# Designing a nanobody against an ArsR family transcriptional regulator

The target was an ArsR family transcriptional regulator from Halobacteriales, possibly a single domain of the protein.

Target sequence: MLGGHGKVKILVALLSENDRDLNATEISRLADIDRTTFYEHIGDLREYGLVIETRTVGNSQMYRINRDSPAAEDLASMEWSLLDAIE

Starting nanobody, numbered sequentially along the chain: QVQLQESGGGLVQAGGSLRLSCAASGSLLPGASMGWYRQAPGKQRELVAAIVRGILIYYANSVKGRFTISRDNAANTVYLQMNSLKPEDTAVYYCNVKDRITPHRVDNYWGQGTQVTVSS

Predicted complex (target, then binder):
Amino acid sequence: MLGGHGKVKILVALLSENDRDLNATEISRLADIDRTTFYEHIGDLREYGLVIETRTVGNSQMYRINRDSPAAEDLASMEWSLLDAIE
Amino acid sequence: QVQLQESGGGLVQAGGSLRLSCAASGSLLPGASMGWYRQAPGKQRELVAAIVRGILIYYANSVKGRFTISRDNAANTVYLQMNSLKPEDTAVYYCNVKDRITPHRVDNYWGQGTQVTVSS
Repeated sequence: MLGGHGKVKILVALLSENDRDLNATEISRLADIDRTTFYEHIGDLREYGLVIETRTVGNSQMYRINRDSPAAEDLASMEWSLLDAIE
Repeated sequence: QVQLQESGGGLVQAGGSLRLSCAASGSLLPGASMGWYRQAPGKQRELVAAIVRGILIYYANSVKGRFTISRDNAANTVYLQMNSLKPEDTAVYYCNVKDRITPHRVDNYWGQGTQVTVSS
């Protein structure tokens, strides 16, 4: 599911911005990837249910973590367990 | 240092509702992860619900659809709304806060626990 380096980088970028949606340019910058790599992966992340499109601002599509998906819940469980292991 | 104060536990009949609160005093990062564990007598402590990084939510399968976790960032408080309570929900409920200070350091805080008893 999360097999690509680009997919993980996109998810980390979206998680770092907690409460707000972001456009492709902002996500690509935060993830340290180019726009081509973003577009190669964003469709799969949407298909997996991890990312949703929220709104359009001008000509820019906005994206956010899909908090309600089973995949997002699995990610939450995994992250919580990792936090336990660090301490 | 962060101190956690839990409230809202008590005795309730099956089918009833309770709302647990956990207020944190002191400094927490806005992205701190907050959650609820429970432990029934003779059983292992289990994670019930969590808000991870302030946005990702987890629920144990046994409470999905009945419990709702939420957070008031301004009050540094996490809530657990427990509806449709069953006798098997009887346990001591513990608030747990995990505040990741650096990639290699997580400050881990626990409440004292609050008893929830669901009678049939």

All structures and binding effects here are computed predictions that experiments would still have to confirm.

## Y58P, K98R and R105L

The first mutant changed the nanobody's Y to P at position 58, K to R at 98 and R to L at 105, and it underperformed the starting design badly in silico. No reliable pose emerged. Y58, in CDR2, had rested against target E73 and S77, while K98, in CDR3, had touched target W80 and L83 and formed a salt bridge with D84. Arginine preserved that charge, so proline, which removes both the ring and a backbone NH, was a plausible but unproven culprit.

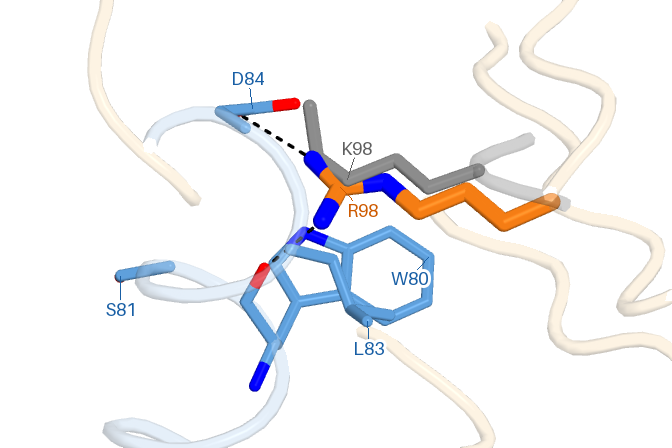
K98R beside target W80, S81, L83 and D84, with the old side chain gray, the new one orange and target residues blue. Each close-up shows one of several predicted models, with close polar atoms joined by dashes; the description keeps to bonds found in a majority of the models.

## L56F and Y59L

Substituting L to F at position 56 and Y to L at 59 gave a mutant that underperformed by a wide margin, with no dependable placement. L56 had lain against target L15, L75 and A76, a nonpolar patch that may not have accommodated a ring. Y59 had hydrogen bonded to target E73 through the backbone, which leucine could in principle still do.

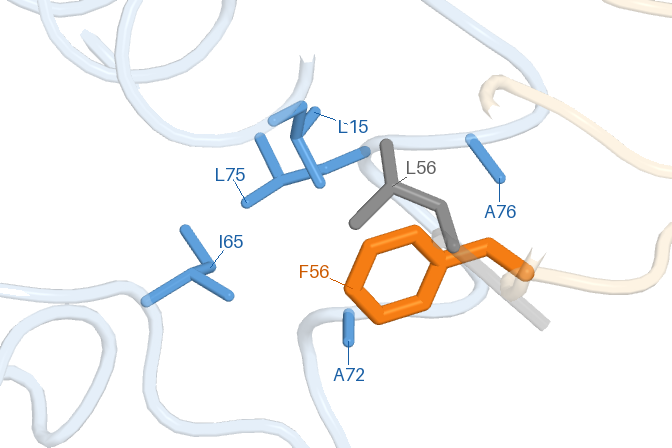
L56F with target L15, I65, A72, L75 and A76.

## I57W and N96L

With I to W at position 57 and N to L at 96, the nanobody underperformed in silico. Its position on the target became uncertain. I57 had only grazed the target, but N96, at the base of CDR3, had sat against target W80. Leucine's greater hydrophobicity brought no evident benefit in this pairing.

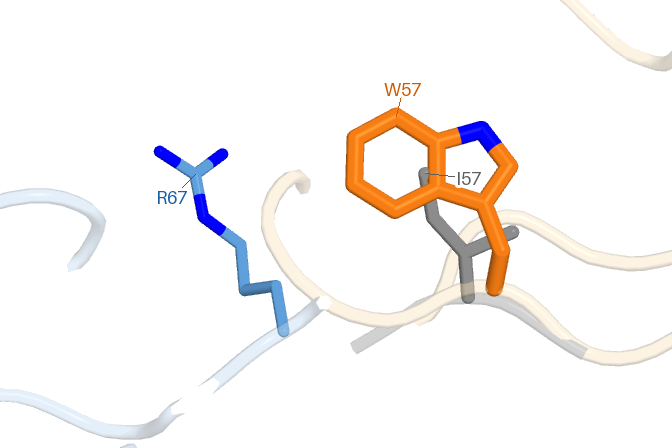
I57W near target R67.

## S33N, K98L and V106A

The next mutant combined S to N at position 33, K to L at 98 and V to A at 106, and it also underperformed. No trustworthy complex was predicted. S33, in CDR1, had touched target W80, and V106, in CDR3, target I86. Alanine offered less packing surface, and leucine could not reproduce K98's salt bridge to target D84, so either loss may have contributed.

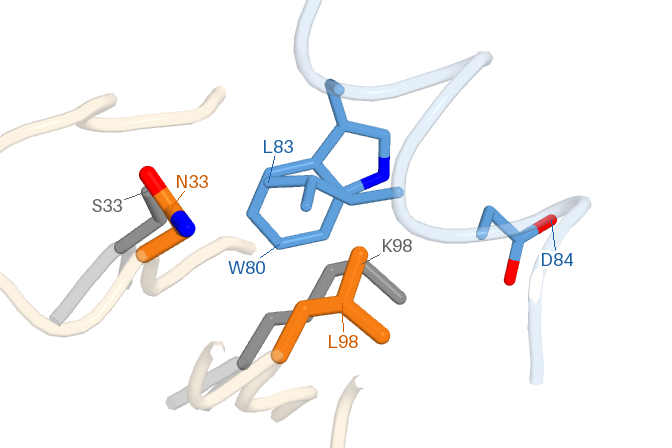
K98L and S33N beside target W80, L83 and D84.

## I55K and V106M

Changing I to K at position 55 and V to M at 106 made the nanobody underperform severely. The binding mode was left unresolved. I55, in CDR2, had contacted target L15 and N18, and V106 had met target I86. Both substitutions traded a compact, branched side chain for a flexible one, which can cost more entropy to hold in place.

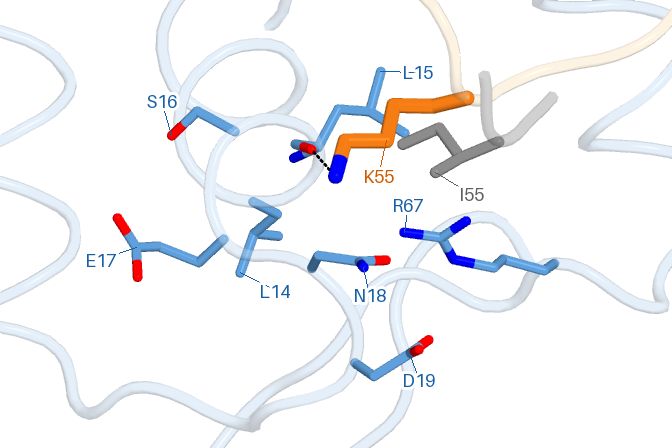
I55K with target L14 through D19 and R67.

## I55T, I57F and R100W

A mutant carrying I to T at position 55, I to F at 57 and R to W at 100 underperformed the working design. Threonine reduced the nonpolar surface available to target L15, and tryptophan put a rigid ring where R100, in CDR3, had leaned on target L83. Without a credible pose, their effects could not be separated.

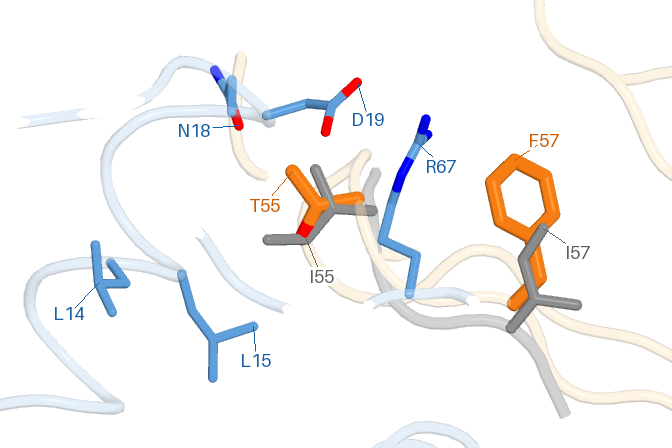
I55T and I57F with target L14, L15, N18, D19 and R67.

## N96Y and H104V

Two CDR3 substitutions, N to Y at position 96 and H to V at 104, together underperformed in silico and gave no clear docking arrangement. H104 had hardly reached target I86, whereas N96 had directly contacted target W80. As with the earlier leucine, a larger residue at 96 may have crowded that tryptophan, although neither was tested alone.

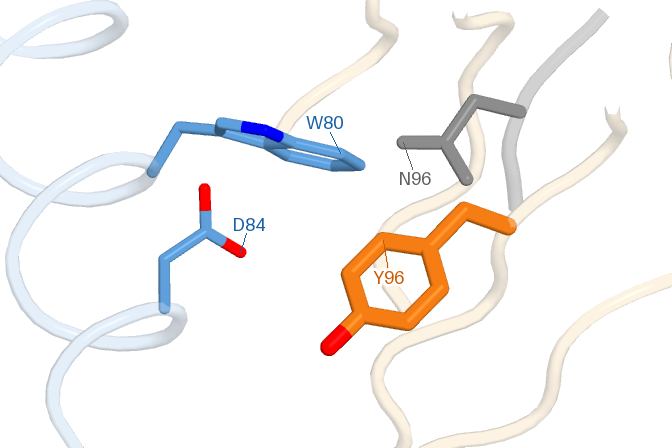
N96Y beside target W80 and D84.

## G35P and R100S

After G to P at position 35 and R to S at 100, the mutant underperformed heavily. It could not be placed with confidence. G35 had lain just within reach of target W80, and proline there may have disturbed the nanobody's own strand. Serine was also probably too short to retain R100's contact with target L83.

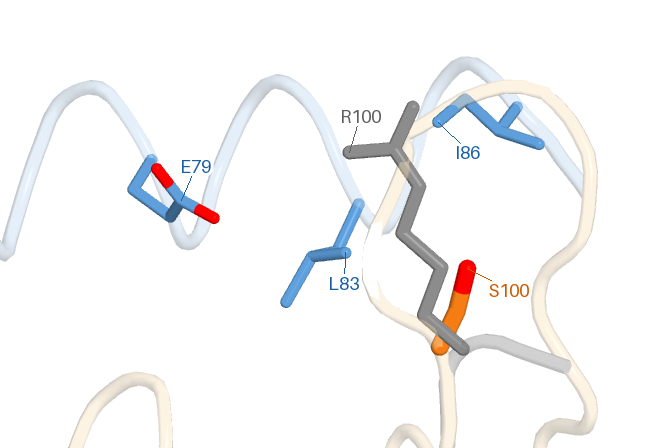
R100S, laid onto the earlier design's pose, with target E79, L83 and I86.

## R53F, K98V and R105S

The combination of R to F at position 53, K to V at 98 and R to S at 105 greatly underperformed, again without a reliable pose. R105 had been peripheral, but R53, in CDR2, and K98 had formed salt bridges with target E79 and D84, respectively. Removing both may have left those acids without partners.

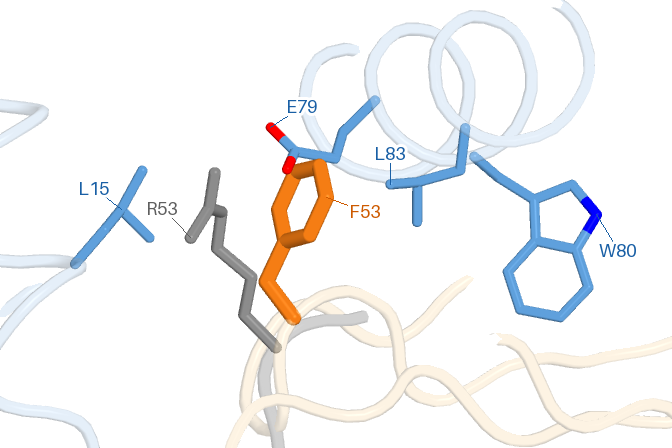
R53F, laid onto the earlier design's pose, with target L15, E79, W80 and L83.

## V52I, R100A and H104G

Introducing V to I at position 52, R to A at 100 and H to G at 104 yielded a mutant that underperformed. Its geometry was too uncertain to interpret. V52, in CDR2, had nestled among target A76, E79 and W80, where even one extra carbon might have been awkward. Alanine also removed most of the side chain that had met target L83.

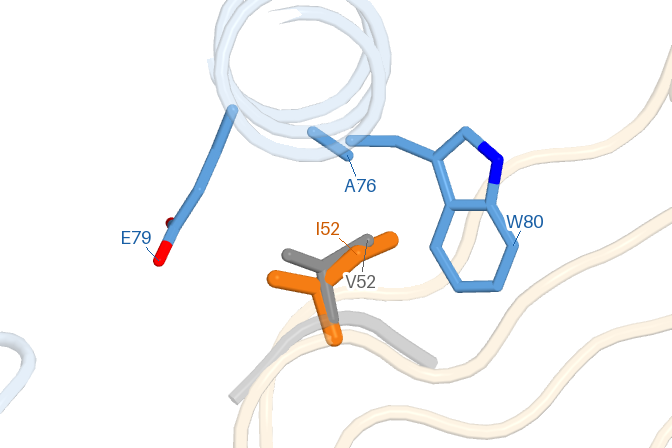
V52I among target A76, E79 and W80.

## L56I and Y58N

Within CDR2, L to I at position 56 and Y to N at 58 underperformed as a pair, and no convincing complex resulted. Isoleucine altered the branching presented to target L15, L75 and A76, while asparagine removed the broad ring lying on target E73 and S77. Shape may therefore have mattered at either position.

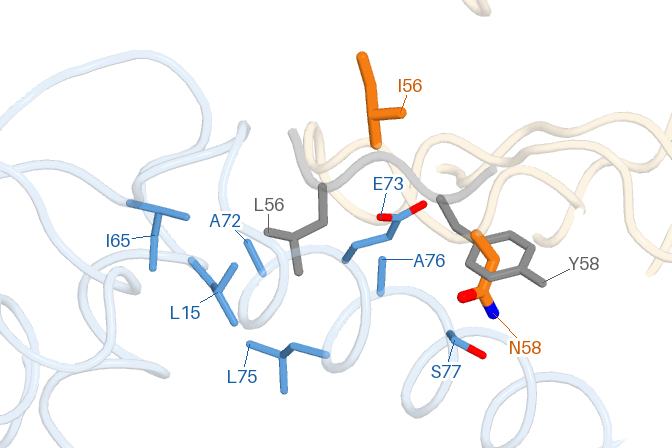
L56I and Y58N, laid onto the earlier design's pose, with target L15, I65, A72, E73, L75, A76 and S77.

## Y58R, R100M and P103Y

With Y to R at position 58, R to M at 100 and P to Y at 103, the mutant roughly matched the working design in silico. The pose shifted. R58 hydrogen bonded to target S81, M100 contacted target V12, E79 and L83 and made a backbone hydrogen bond to S16, and Y103 reached target V8 and K9. However, framework residue Y37 lost its hydrogen bond to target W80, and V52 and R53 stopped packing against target E79. Gains and losses apparently balanced, and the starting sequence remained the working design.

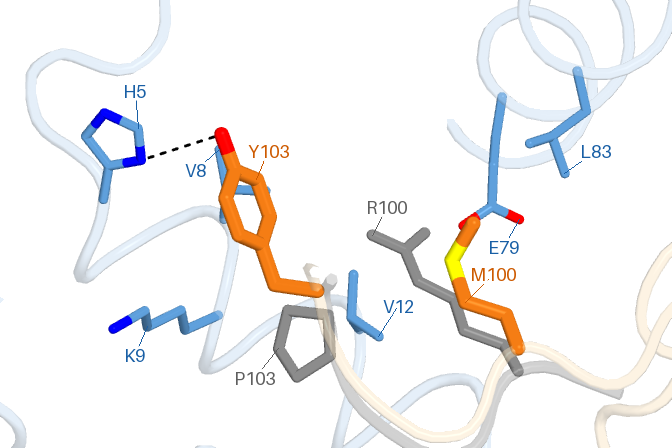
R100M and P103Y with target H5, V8, K9, V12, E79 and L83, the old binder laid onto the new pose.

## R53A and I55Y

Substituting R to A at position 53 and I to Y at 55 produced a mutant that outperformed the working design in silico and replaced it. A53 gave up the salt bridge to target E79 and settled against target L15, while the nanobody's R100 took over pairing with E79. Y55 left target L15 and N18 for D19, I65 and R67. A tyrosine ring suits such a mixed surface because it can lie against both nonpolar groups and arginine. The benefit plausibly came from this wider reach with the charge pairing preserved, though neither substitution was isolated.

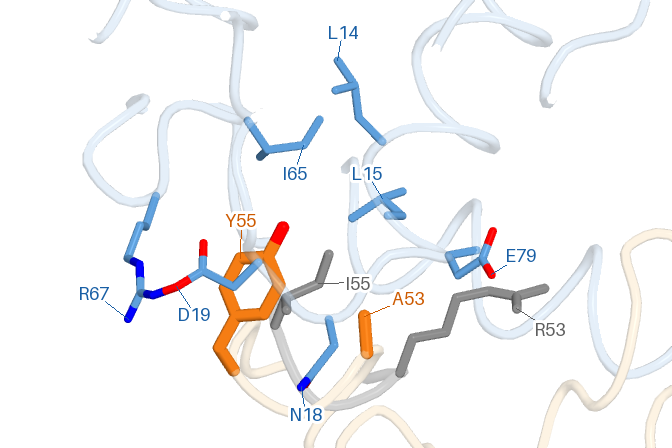
I55Y and R53A with target L14, L15, N18, D19, I65, R67 and E79.

## S33L and H104R

On this new background, S to L at position 33 and H to R at 104 underperformed and were set aside. L33 added target L83 to the existing contact with W80, and R100 gained contact with target S16, while R104 stayed marginal. Meanwhile, L56 lost target L75 and A76, and V106 lost target I86. The lost packing may have outweighed the gains.

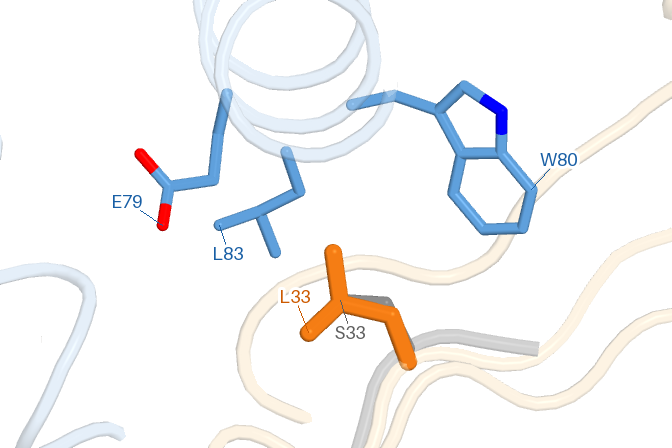
S33L beside target E79, W80 and L83.

## S33F, Y55E and K98R

The mutant with S to F at position 33, Y to E at 55 and K to R at 98 underperformed drastically in silico. F33 covered target E79, W80 and L83, and R98 kept lysine's contacts while adding a hydrogen bond to the backbone of target W80. Yet E55 touched only target N18, abandoning tyrosine's three partners. The salt bridge from R100 to target E79 vanished, as did the packing of A53 on target L15 and Y58 on target E73. Extra contact around W80 apparently could not compensate.

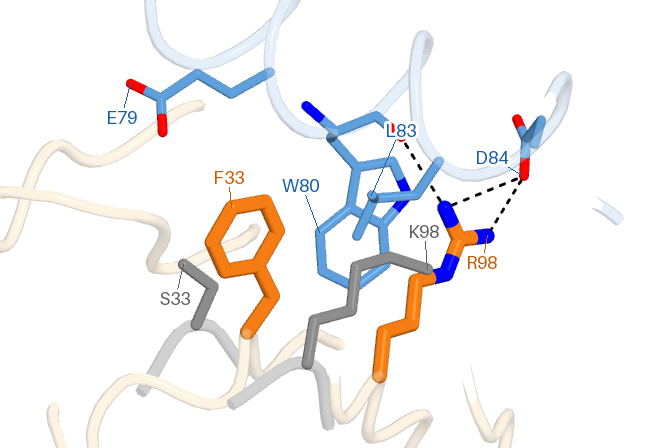
K98R and S33F beside target E79, W80, L83 and D84.

## M34L, V52F and Y59H

Changing M to L at position 34, V to F at 52 and Y to H at 59 gave a mutant that underperformed by far, with no well-defined pose. M34 had scarcely touched the target, and Y59 had bonded through its backbone. Suspicion thus fell on phenylalanine overfilling valine's place among target A76, E79 and W80, consistent with the earlier isoleucine mutant.

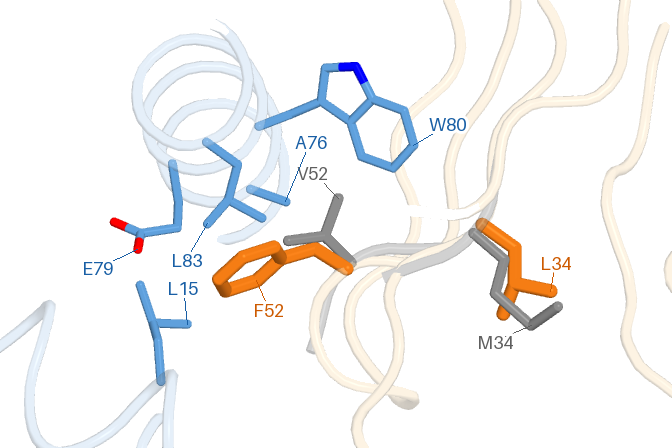
V52F and M34L with target L15, A76, E79, W80 and L83.

## S33L, I57Y and H104R

Together, S to L at position 33, I to Y at 57 and H to R at 104 outperformed the working design in silico, and all three were kept. L33 again spanned target W80 and L83, and R104 remained at the fringe. P30 and A32 gained backbone hydrogen bonds to target N18, and A53 gained one to the backbone of target D19. Y55 lost target D19, and L56 left target L75 and A76, now resting on I65 and R67.

This mutant differed from the underperforming S33L and H104R pair only at position 57, so tyrosine made the difference in that background. Because Y57 only brushed target E73 and A76, its own contacts did not explain the gain. It may have helped indirectly by repositioning the loops.

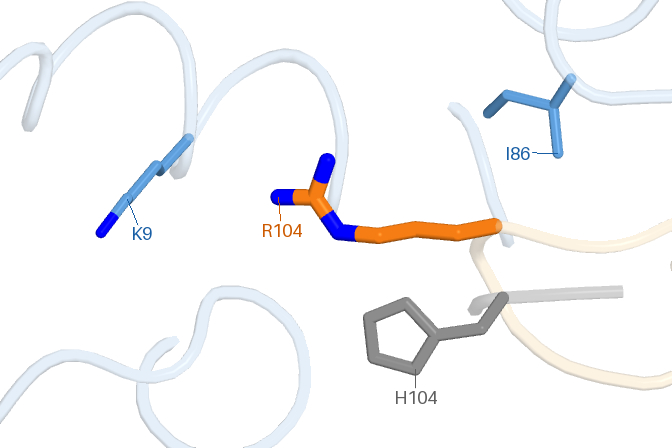
H104R with target K9 and I86.

## P30S, G31E and L56N

A mutant with P to S at position 30, G to E at 31 and L to N at 56 underperformed sharply and was not adopted. No secure pose was found. Replacing proline and glycine may have reshaped the CDR1 backbone that bonded to target N18, while asparagine offered a poorer nonpolar partner than leucine for target I65.

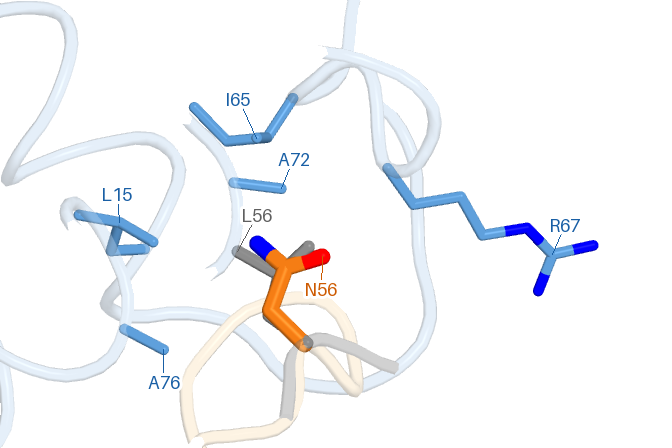
L56N, laid onto the earlier design's pose, with target L15, I65, R67, A72 and A76.

## What the predictions favored

The best design carried S33L, R53A, I55Y, I57Y and H104R. It far outperformed the starting nanobody in silico, although its predicted interface was only moderately confident.

Final sequence: QVQLQESGGGLVQAGGSLRLSCAASGSLLPGALMGWYRQAPGKQRELVAAIVAGYLYYYANSVKGRFTISRDNAANTVYLQMNSLKPEDTAVYYCNVKDRITPRRVDNYWGQGTQVTVSS

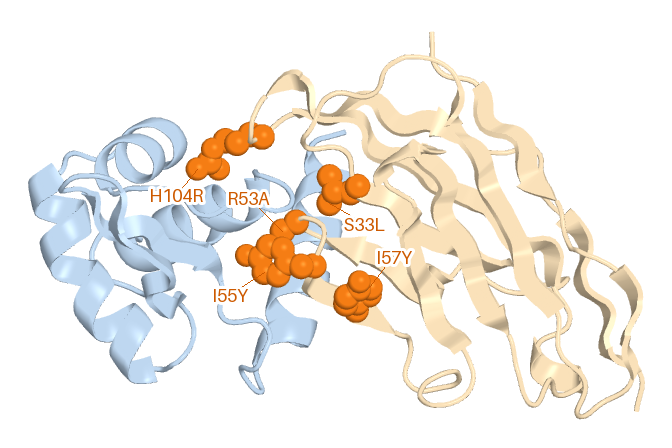
The whole final complex, with the target pale blue, the nanobody pale orange and side chains that differ from the start as orange spheres.

The predictions favored enclosing target W80 with nanobody L33, Y37, L47, A50, V52, N96 and K98, with Y37 also hydrogen bonding to target W80 and D84. Nonpolar L33 and V106 covered target L83. Positive side chains at nanobody positions 64, 98 and 100 paired with target E73, D84 and E79, respectively, and the ring of Y58 lay on target E73 and S77.

At the neighboring target loop and strand, the models favored a small residue at nanobody position 53 against target L15, backbone hydrogen bonds to target N18 and D19, and tyrosine at 55 with leucine at 56 against target I65 and R67. Tyrosine at 57 helped alongside L33 and R104, despite little direct contact.

The predictions argued against larger residues at nanobody positions 52 and 96, loss of the positive charge at 98, charged or small polar residues at 55, replacement of L56, and proline at 35 or 58. Each was tested only alongside other substitutions, so these cautions remain inferences.